A helix-borne phenylalanine marks one side of this site on the MTTase N-terminal domain of tRNA-2-methylthio-N(6)-dimethylallyladenosine synthase from Protochlamydia amoebophila. From there the site runs across a loop and a strand to another helix. The binder is a nanobody (VHH). All structures and outcomes here come from computation, with nothing measured in an experiment.

Target sequence: KKFFVKTYGCQMNELDSEIMIGQLENRGLTRSHDENDADLLIFNTCSIRDLAERKVMGKLGKLGLTKQSQAIIGVTGCMANAKKDSLFQKLPHIDFVLGTNNIHDLNHVLDEVLA

Starting nanobody: QVQLVESGGGLVQAGGSLRLSCAVSGRTRGLLAMGWFRQAPGKEREFVATIYAVYDITLYADSVKGRFTISRDTAKNMVFLQMNSLKIEDTALYYCAVSKLYDPDRLPTEDDYDYWGQGTQVTVSS

Folding the sequences together gives this model.
Amino acid sequence: KKFFVKTYGCQMNELDSEIMIGQLENRGLTRSHDENDADLLIFNTCSIRDLAERKVMGKLGKLGLTKQSQAIIGVTGCMANAKKDSLFQKLPHIDFVLGTNNIHDLNHVLDEVLA
Amino acid sequence: QVQLVESGGGLVQAGGSLRLSCAVSGRTRGLLAMGWFRQAPGKEREFVATIYAVYDITLYADSVKGRFTISRDTAKNMVFLQMNSLKIEDTALYYCAVSKLYDPDRLPTEDDYDYWGQGTQVTVSS
């Protein structure tokens, strides 16, 4: 099983992404740098800035149109703008959202999503 | 999508108890938070209680702590709200709501929840 992580925004999000990558590798997943070649896709966004959030939402919209329903898609990071924009109503193909203070729980969240 | 059906509302005397139920069906993958909100006439909808699938963490509004207990039955996709020591101020339309968001470090707002039921009326009389 392969995973893809894309990080948007600041250096703090890069650190959070490295933590999540480690957890996924410890779970036995192999990192892919090609979003089309992954069974788990994580999009980590730092931003309450509307431009960065719009780029994430546009990318997720494209993946929803091109992905078969088998891949698991998660969004992590600061989600204040996404919550205001009713993210799941606009992008129903997202399987979970994980807040920035809870990234260490990633594998437990995946256990629940996969159950 | 996701369908939520609340039940268990009704008329109850102050000091009494009710148990609300919420049946969750449809595309339930990734539902990580399940909770209850309520709306009294002329007021904004307010948070009551939530339970998270990860670790079964529970959070309660201060106004209901010690009186209400949220629980779930994972096998049946059911969420429950046991309401004890009911007060007239608890009179409201109670909504079940679920979310794909896991963020237990803060009290939820209604913007955190993605799918909503139609509500069940709880009326507490003196």

Numbering is sequential along each chain and follows no antibody scheme. At the start, binder K100 and Y102 in CDR3 pair their backbones with the target around V97. CDR1 contributes a salt bridge from R29 to target D95, and CDR2 rests on the target helix bearing H108, V109 and E112. Each candidate mutates the best nanobody so far, called the baseline, and is compared with it.

## Candidate 1: G30L+S99V+Y102L

G30L+S99V+Y102L ranks far lower than the baseline. Binder G30 and S99 originally only graze the target, whereas Y102 lies against target L98, N102, D105 and V109 and hydrogen-bonds to that aspartate. Leucine has neither a ring nor a polar group, a plausible cost. However, the mutant cannot be placed reliably, and the three effects cannot be separated.

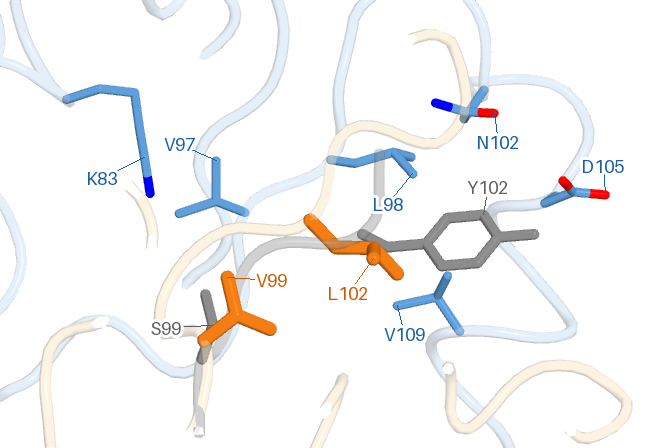
Y102L and S99V laid onto the baseline pose, with old side chains in gray, new ones in orange and target K83, V97, L98, N102, D105 and V109 in blue. These views use one predicted model apiece and draw its polar contacts as dashes; some don't hold up in repeat predictions, and the text doesn't count them.

## Candidate 2: L32F

L32F is computed to be strongly unfavorable. In the baseline, this CDR1 leucine sits against target V109, and with phenylalanine no dependable binding arrangement emerges. Both side chains are hydrophobic, so the likely problem is shape: a broad, rigid ring may not fit beside the helix.

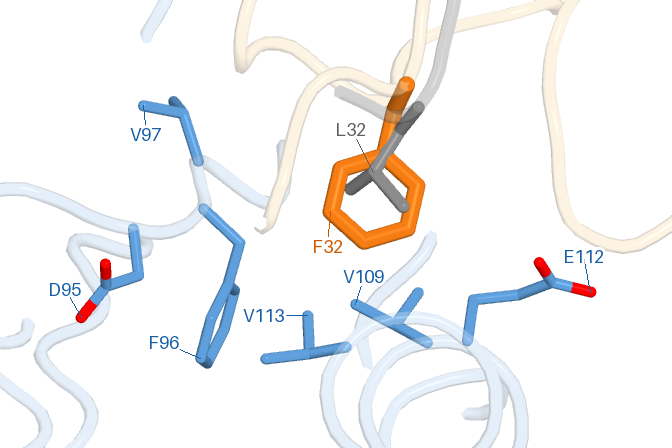
L32F beside target D95, F96, V97, V109, E112 and V113.

## Candidate 3: R29N+G30Y+Y102M

With R29N+G30Y+Y102M, the design ranks much lower, and its placement is uncertain. Asparagine cannot reproduce the salt bridge from binder R29 to target D95, tyrosine adds bulk where glycine skims target D95 and V113, and methionine lacks the ring and hydroxyl of binder Y102. Any of these could contribute.

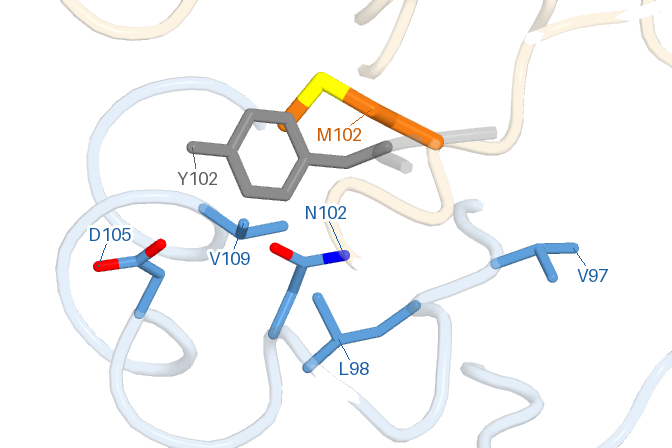
Y102M overlaid on the baseline pose, with target V97, L98, N102, D105 and V109.

## Candidate 4: P104W

P104W leaves the ranking about level and is not kept. The CDR3 proline rests on target N102, while the much larger tryptophan only brushes target N102 and D105. Binder D105 gains a hydrogen bond to target N101, which may offset the looser packing.

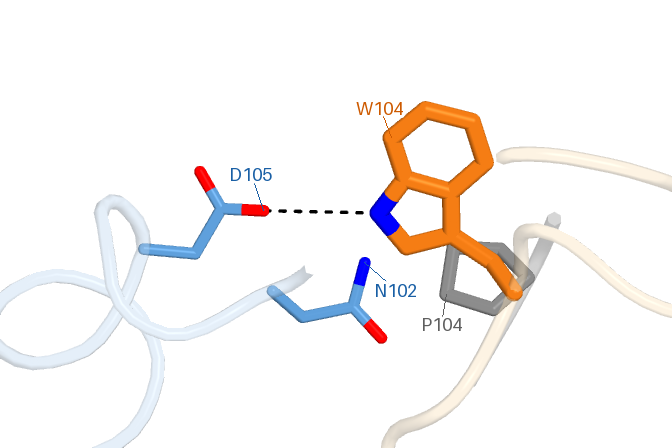
P104W with target N102 and D105.

## Candidate 5: K100S

K100S is computed to be unfavorable. The lysine stretches along target F88 and D95, hydrogen-bonds to the backbone of target P92 and I94, and pairs its own backbone with target V97. The mutant has no trustworthy pose, but serine is presumably too short to supply the packing or reach that loop.

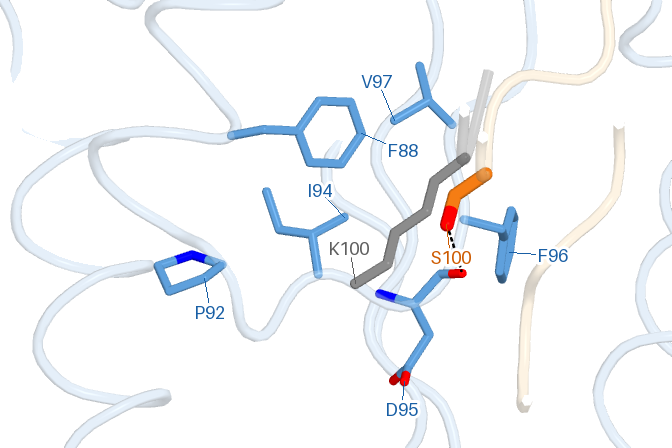
K100S among target F88, P92, I94, D95, F96 and V97.

## Candidate 6: S99Q

S99Q ranks lower. This CDR3 serine makes only glancing contact with target K83, and the glutamine variant cannot be positioned with confidence. So little contact does not explain the drop; the longer side chain may disturb the loop just before it meets the target strand.

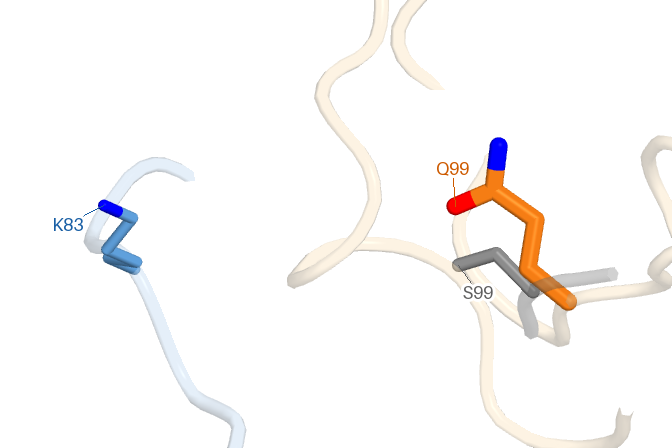
S99Q near target K83.

## Candidate 7: Y102I

The mutation Y102I is computed to be highly unfavorable, and the resulting complex is poorly defined. Isoleucine cannot replace the tyrosine's hydrogen bond to target D105. Its branched shape may also fit badly against target L98 and V109, unsettling the backbone pairing with target V97 and G99.

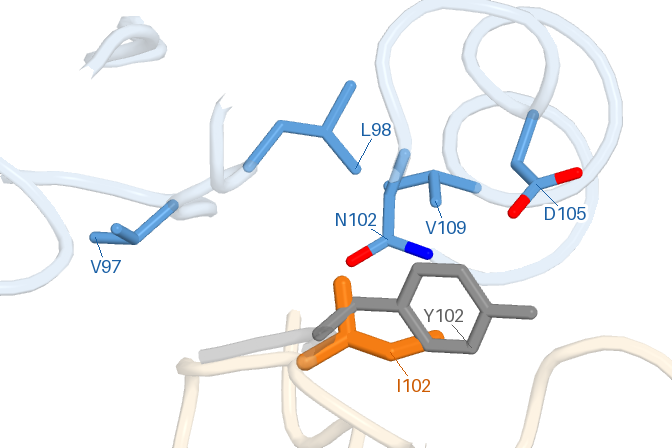
Y102I with target V97, L98, N102, D105 and V109.

## Candidate 8: Y102H

Y102H ranks higher and becomes the baseline. Histidine preserves the backbone pairing with target V97 and G99, the packing against target L98, N102, D105 and V109, and the hydrogen bond to the aspartate. Like tyrosine, and unlike leucine, methionine or isoleucine, it offers a flat ring with a hydrogen-bond donor, which seems to suit this spot. The unchanged contacts leave its advantage over tyrosine unexplained.

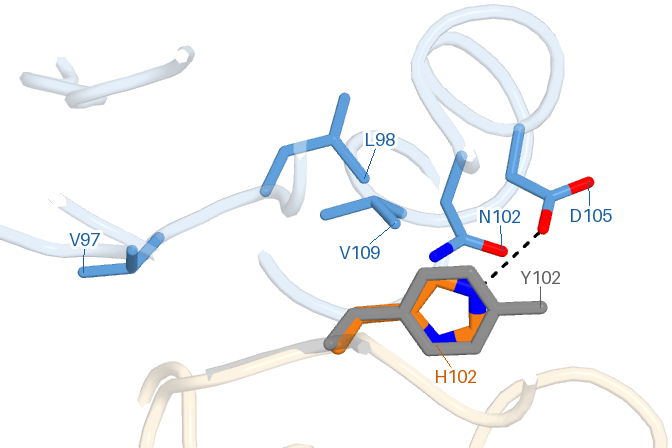
Y102H with target V97, L98, N102, D105 and V109.

## Candidate 9: D103Q

D103Q is computed to be favorable and is carried forward. The CDR3 aspartate hydrogen-bonds to target N102, whereas glutamine touches target G99 and N102 only lightly. Meanwhile, binder D105 gains hydrogen bonds to target N101 and N102. The benefit may come from this rearrangement, or from removing a negative charge in the neighborhood of target D105.

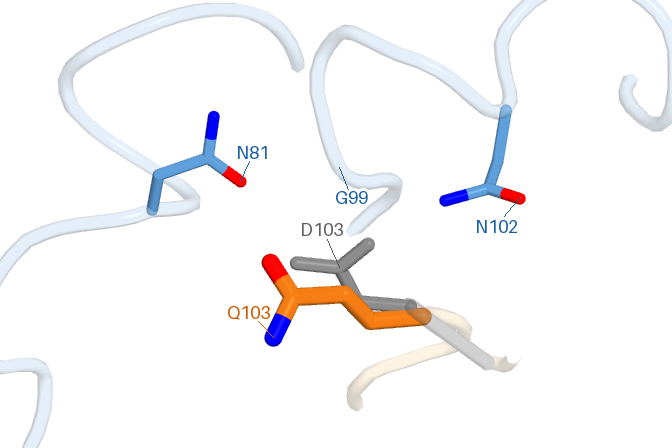
D103Q beside target N81, G99 and N102.

## Candidate 10: S99G

S99G ranks far below the baseline and yields no reliable pose. The serine has no persistent target contact at this stage, so the effect is probably indirect. Glycine allows more backbone freedom, which could loosen the stretch of CDR3 that pairs with the target.

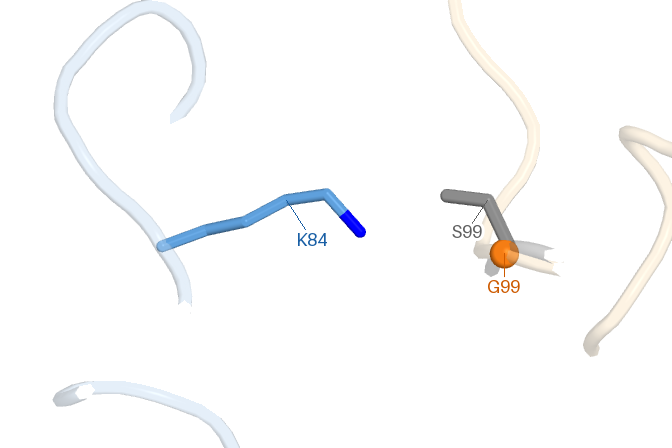
S99G superimposed on the baseline pose, near target K84.

## Candidate 11: V54T+R106G+D112E

Together, V54T+R106G+D112E are computed to be strongly unfavorable. In CDR2, threonine retains the valine's contact with target H108 but loses target V109, plausibly because a hydroxyl suits that nonpolar neighbor less than a methyl does. Binder position 106 has no lasting contact before or after, and position 112 trades a faint touch on target K84 for one on A80. The lost packing is a suspect, but so is added flexibility from glycine.

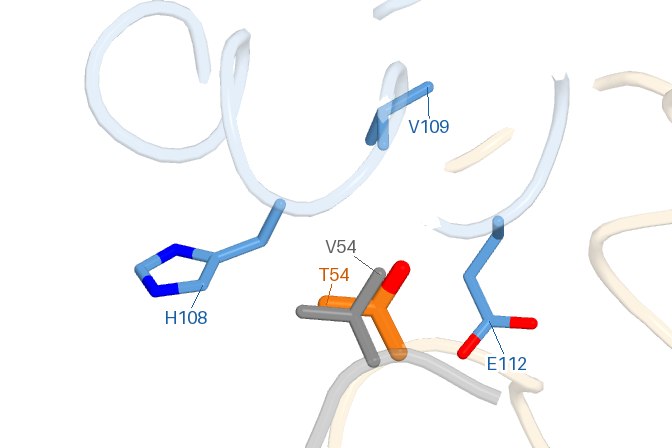
V54T with target H108, V109 and E112.

## Candidate 12: S99W

S99W ranks much lower, with no convincing placement on the target. The serine has no stable contact to lose, so tryptophan may instead crowd the nanobody's own loop. Since glutamine and glycine also rank lower, serine may support the shape of CDR3 in a way that tolerates neither added bulk nor loss of the side chain.

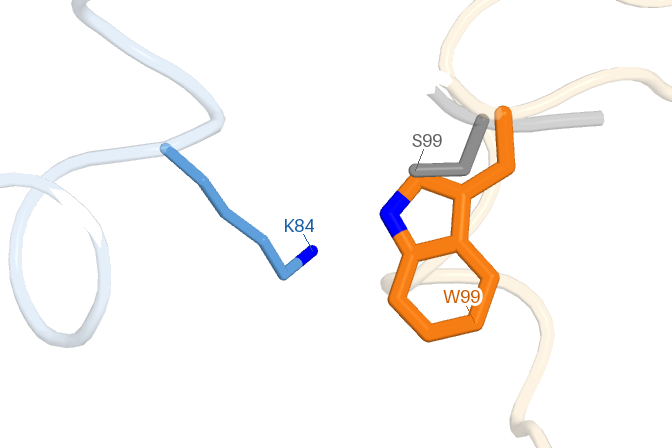
S99W near target K84.

## Candidate 13: Y113A

Y113A is computed to be roughly neutral, and the baseline keeps its tyrosine. That CDR3 ring has no regular contact with the target, and alanine merely grazes target K84 and D85. The large side chain appears to contribute little to the interface.

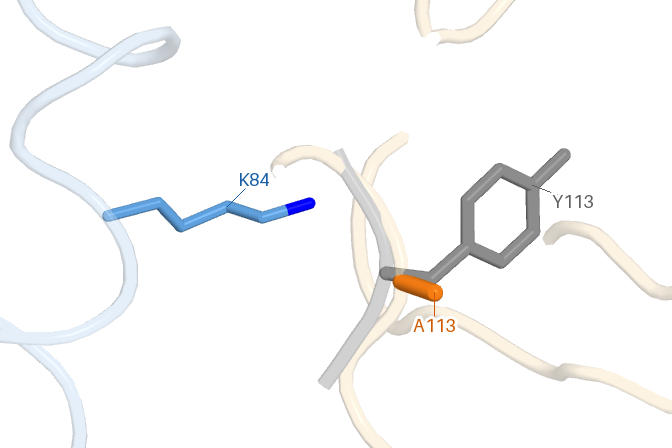
Y113A near target K84.

## Candidate 14: D114I

D114I ranks higher and joins the baseline. Both residues lie against target F88, but isoleucine offers the ring a hydrocarbon surface in place of a carboxylate, probably a better match. The gain comes even though binder H102 loses its packing against target N102 and binder D105 loses its hydrogen bond to the same residue.

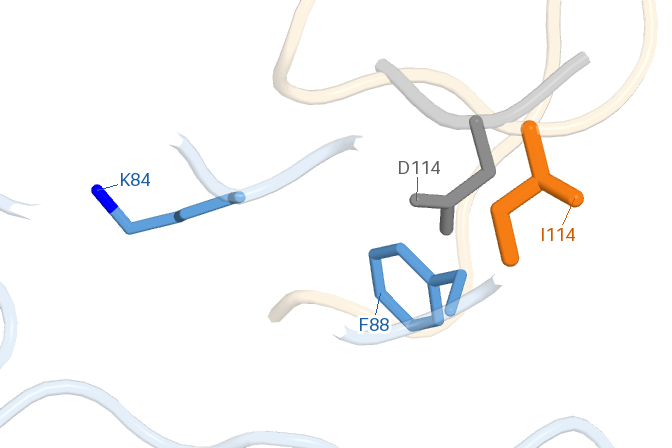
D114I beside target K84 and F88.

## Candidate 15: Y55Q+D105T+D112Y

Y55Q+D105T+D112Y is computed to be favorable, and all three mutations are kept. None of the new side chains holds a steady target contact. Gone are the packing and hydrogen bond of binder Y55 with target H108, the bond from binder D105 to target N101, and the light touch of binder D112 on target K84.

Elsewhere, binder R27 gains a salt bridge to target D95 and settles against target H93, hydrogen-bonding to its backbone. A like-charge approach between binder R106 and target K84 disappears. These shifts may outweigh the losses, which also include the bond from binder K100 to target I94 and the packing of binder P104 on target N102. No single mutation can be credited.

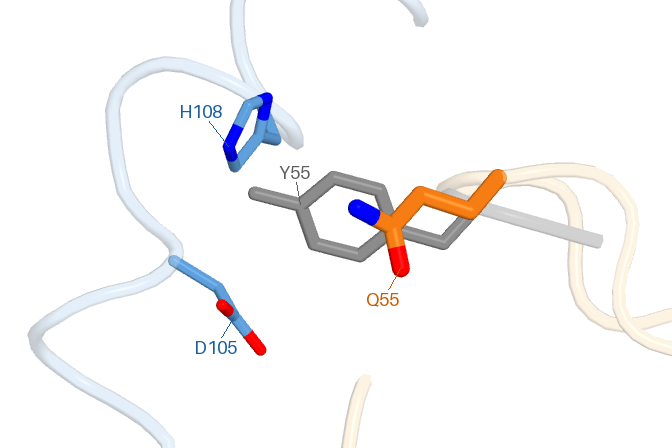
Y55Q with target D105 and H108.

## Candidate 16: K100S+H102Y+I114D

The combination K100S+H102Y+I114D ranks far lower and has no dependable pose. It shortens the lysine lying along target F88 and D95, replaces the histidine bonded to target D105, and returns a charge to where isoleucine meets target K84 and F88. The result agrees with the earlier single mutations, though each one's share is unknown.

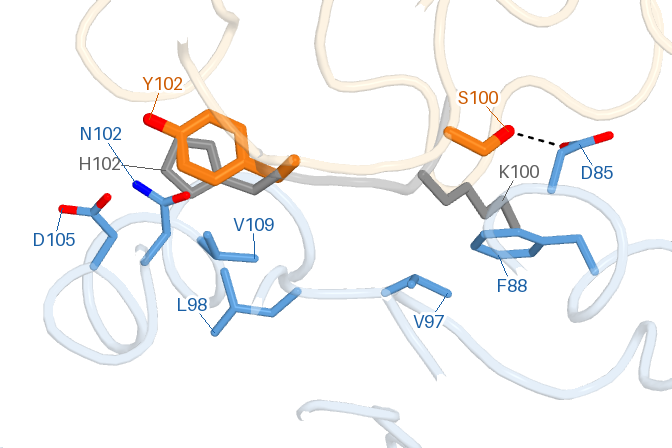
H102Y and K100S among target D85, F88, V97, L98, N102, D105 and V109.

## Candidate 17: L101F

L101F ranks about the same and is not adopted. The CDR3 leucine contacts target A80 and V97. Phenylalanine keeps both and extends to target K84 and F88, while binder Y112 also comes to rest on K84. There seems to be room for a ring, but the contacts do not explain why the extra packing brings no gain.

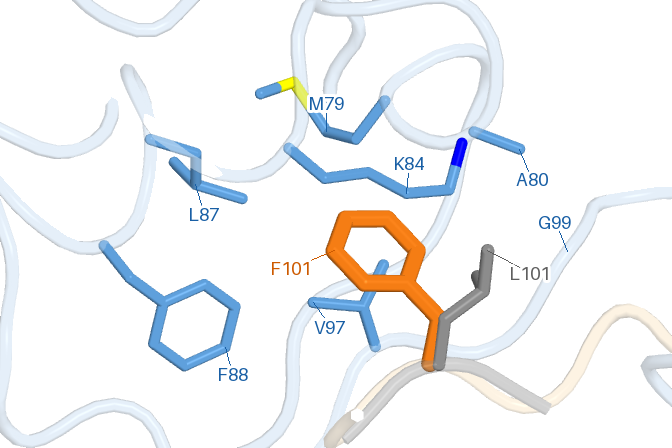
L101F among target M79, A80, K84, L87, F88, V97 and G99.

## The design and its target

The best design is candidate 15, which carries Y55Q+Y102H+D103Q+D105T+D112Y+D114I relative to the start. It ranks far higher than the starting nanobody, and its interface is predicted with confidence.

Final sequence: QVQLVESGGGLVQAGGSLRLSCAVSGRTRGLLAMGWFRQAPGKEREFVATIYAVQDITLYADSVKGRFTISRDTAKNMVFLQMNSLKIEDTALYYCAVSKLHQPTRLPTEDYYIYWGQGTQVTVSS

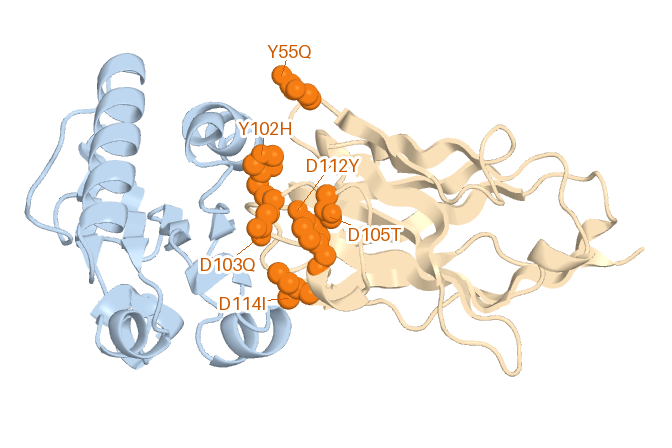
The whole final complex, with the target in pale blue, the binder in pale orange and the side chains that differ from the start as orange spheres.

The predictions favor a CDR3 whose positions 100 and 102 pair with the target backbone at V97 and G99. Binder position 100 does better with a long lysine along target F88 and D95 than with serine. Position 102 appears to need a ring that can hydrogen-bond to target D105, with histidine ahead of tyrosine. Nearby, the binder does well with leucine or phenylalanine at 101, glutamine at 103, and a hydrophobic isoleucine at 114 against target F88.

Around this core, the final model has binder R27 and R29 forming salt bridges with target D95, and framework R72 with target E112, although none is tested alone. Compact nonpolar side chains at binder positions 32 and 54 cover target V109.

The predictions disfavor an aliphatic residue at binder position 102, phenylalanine at 32, and aspartate at 103 or 114. They also argue against replacing binder S99, which makes almost no contact with the target yet ranks above every substitute tried.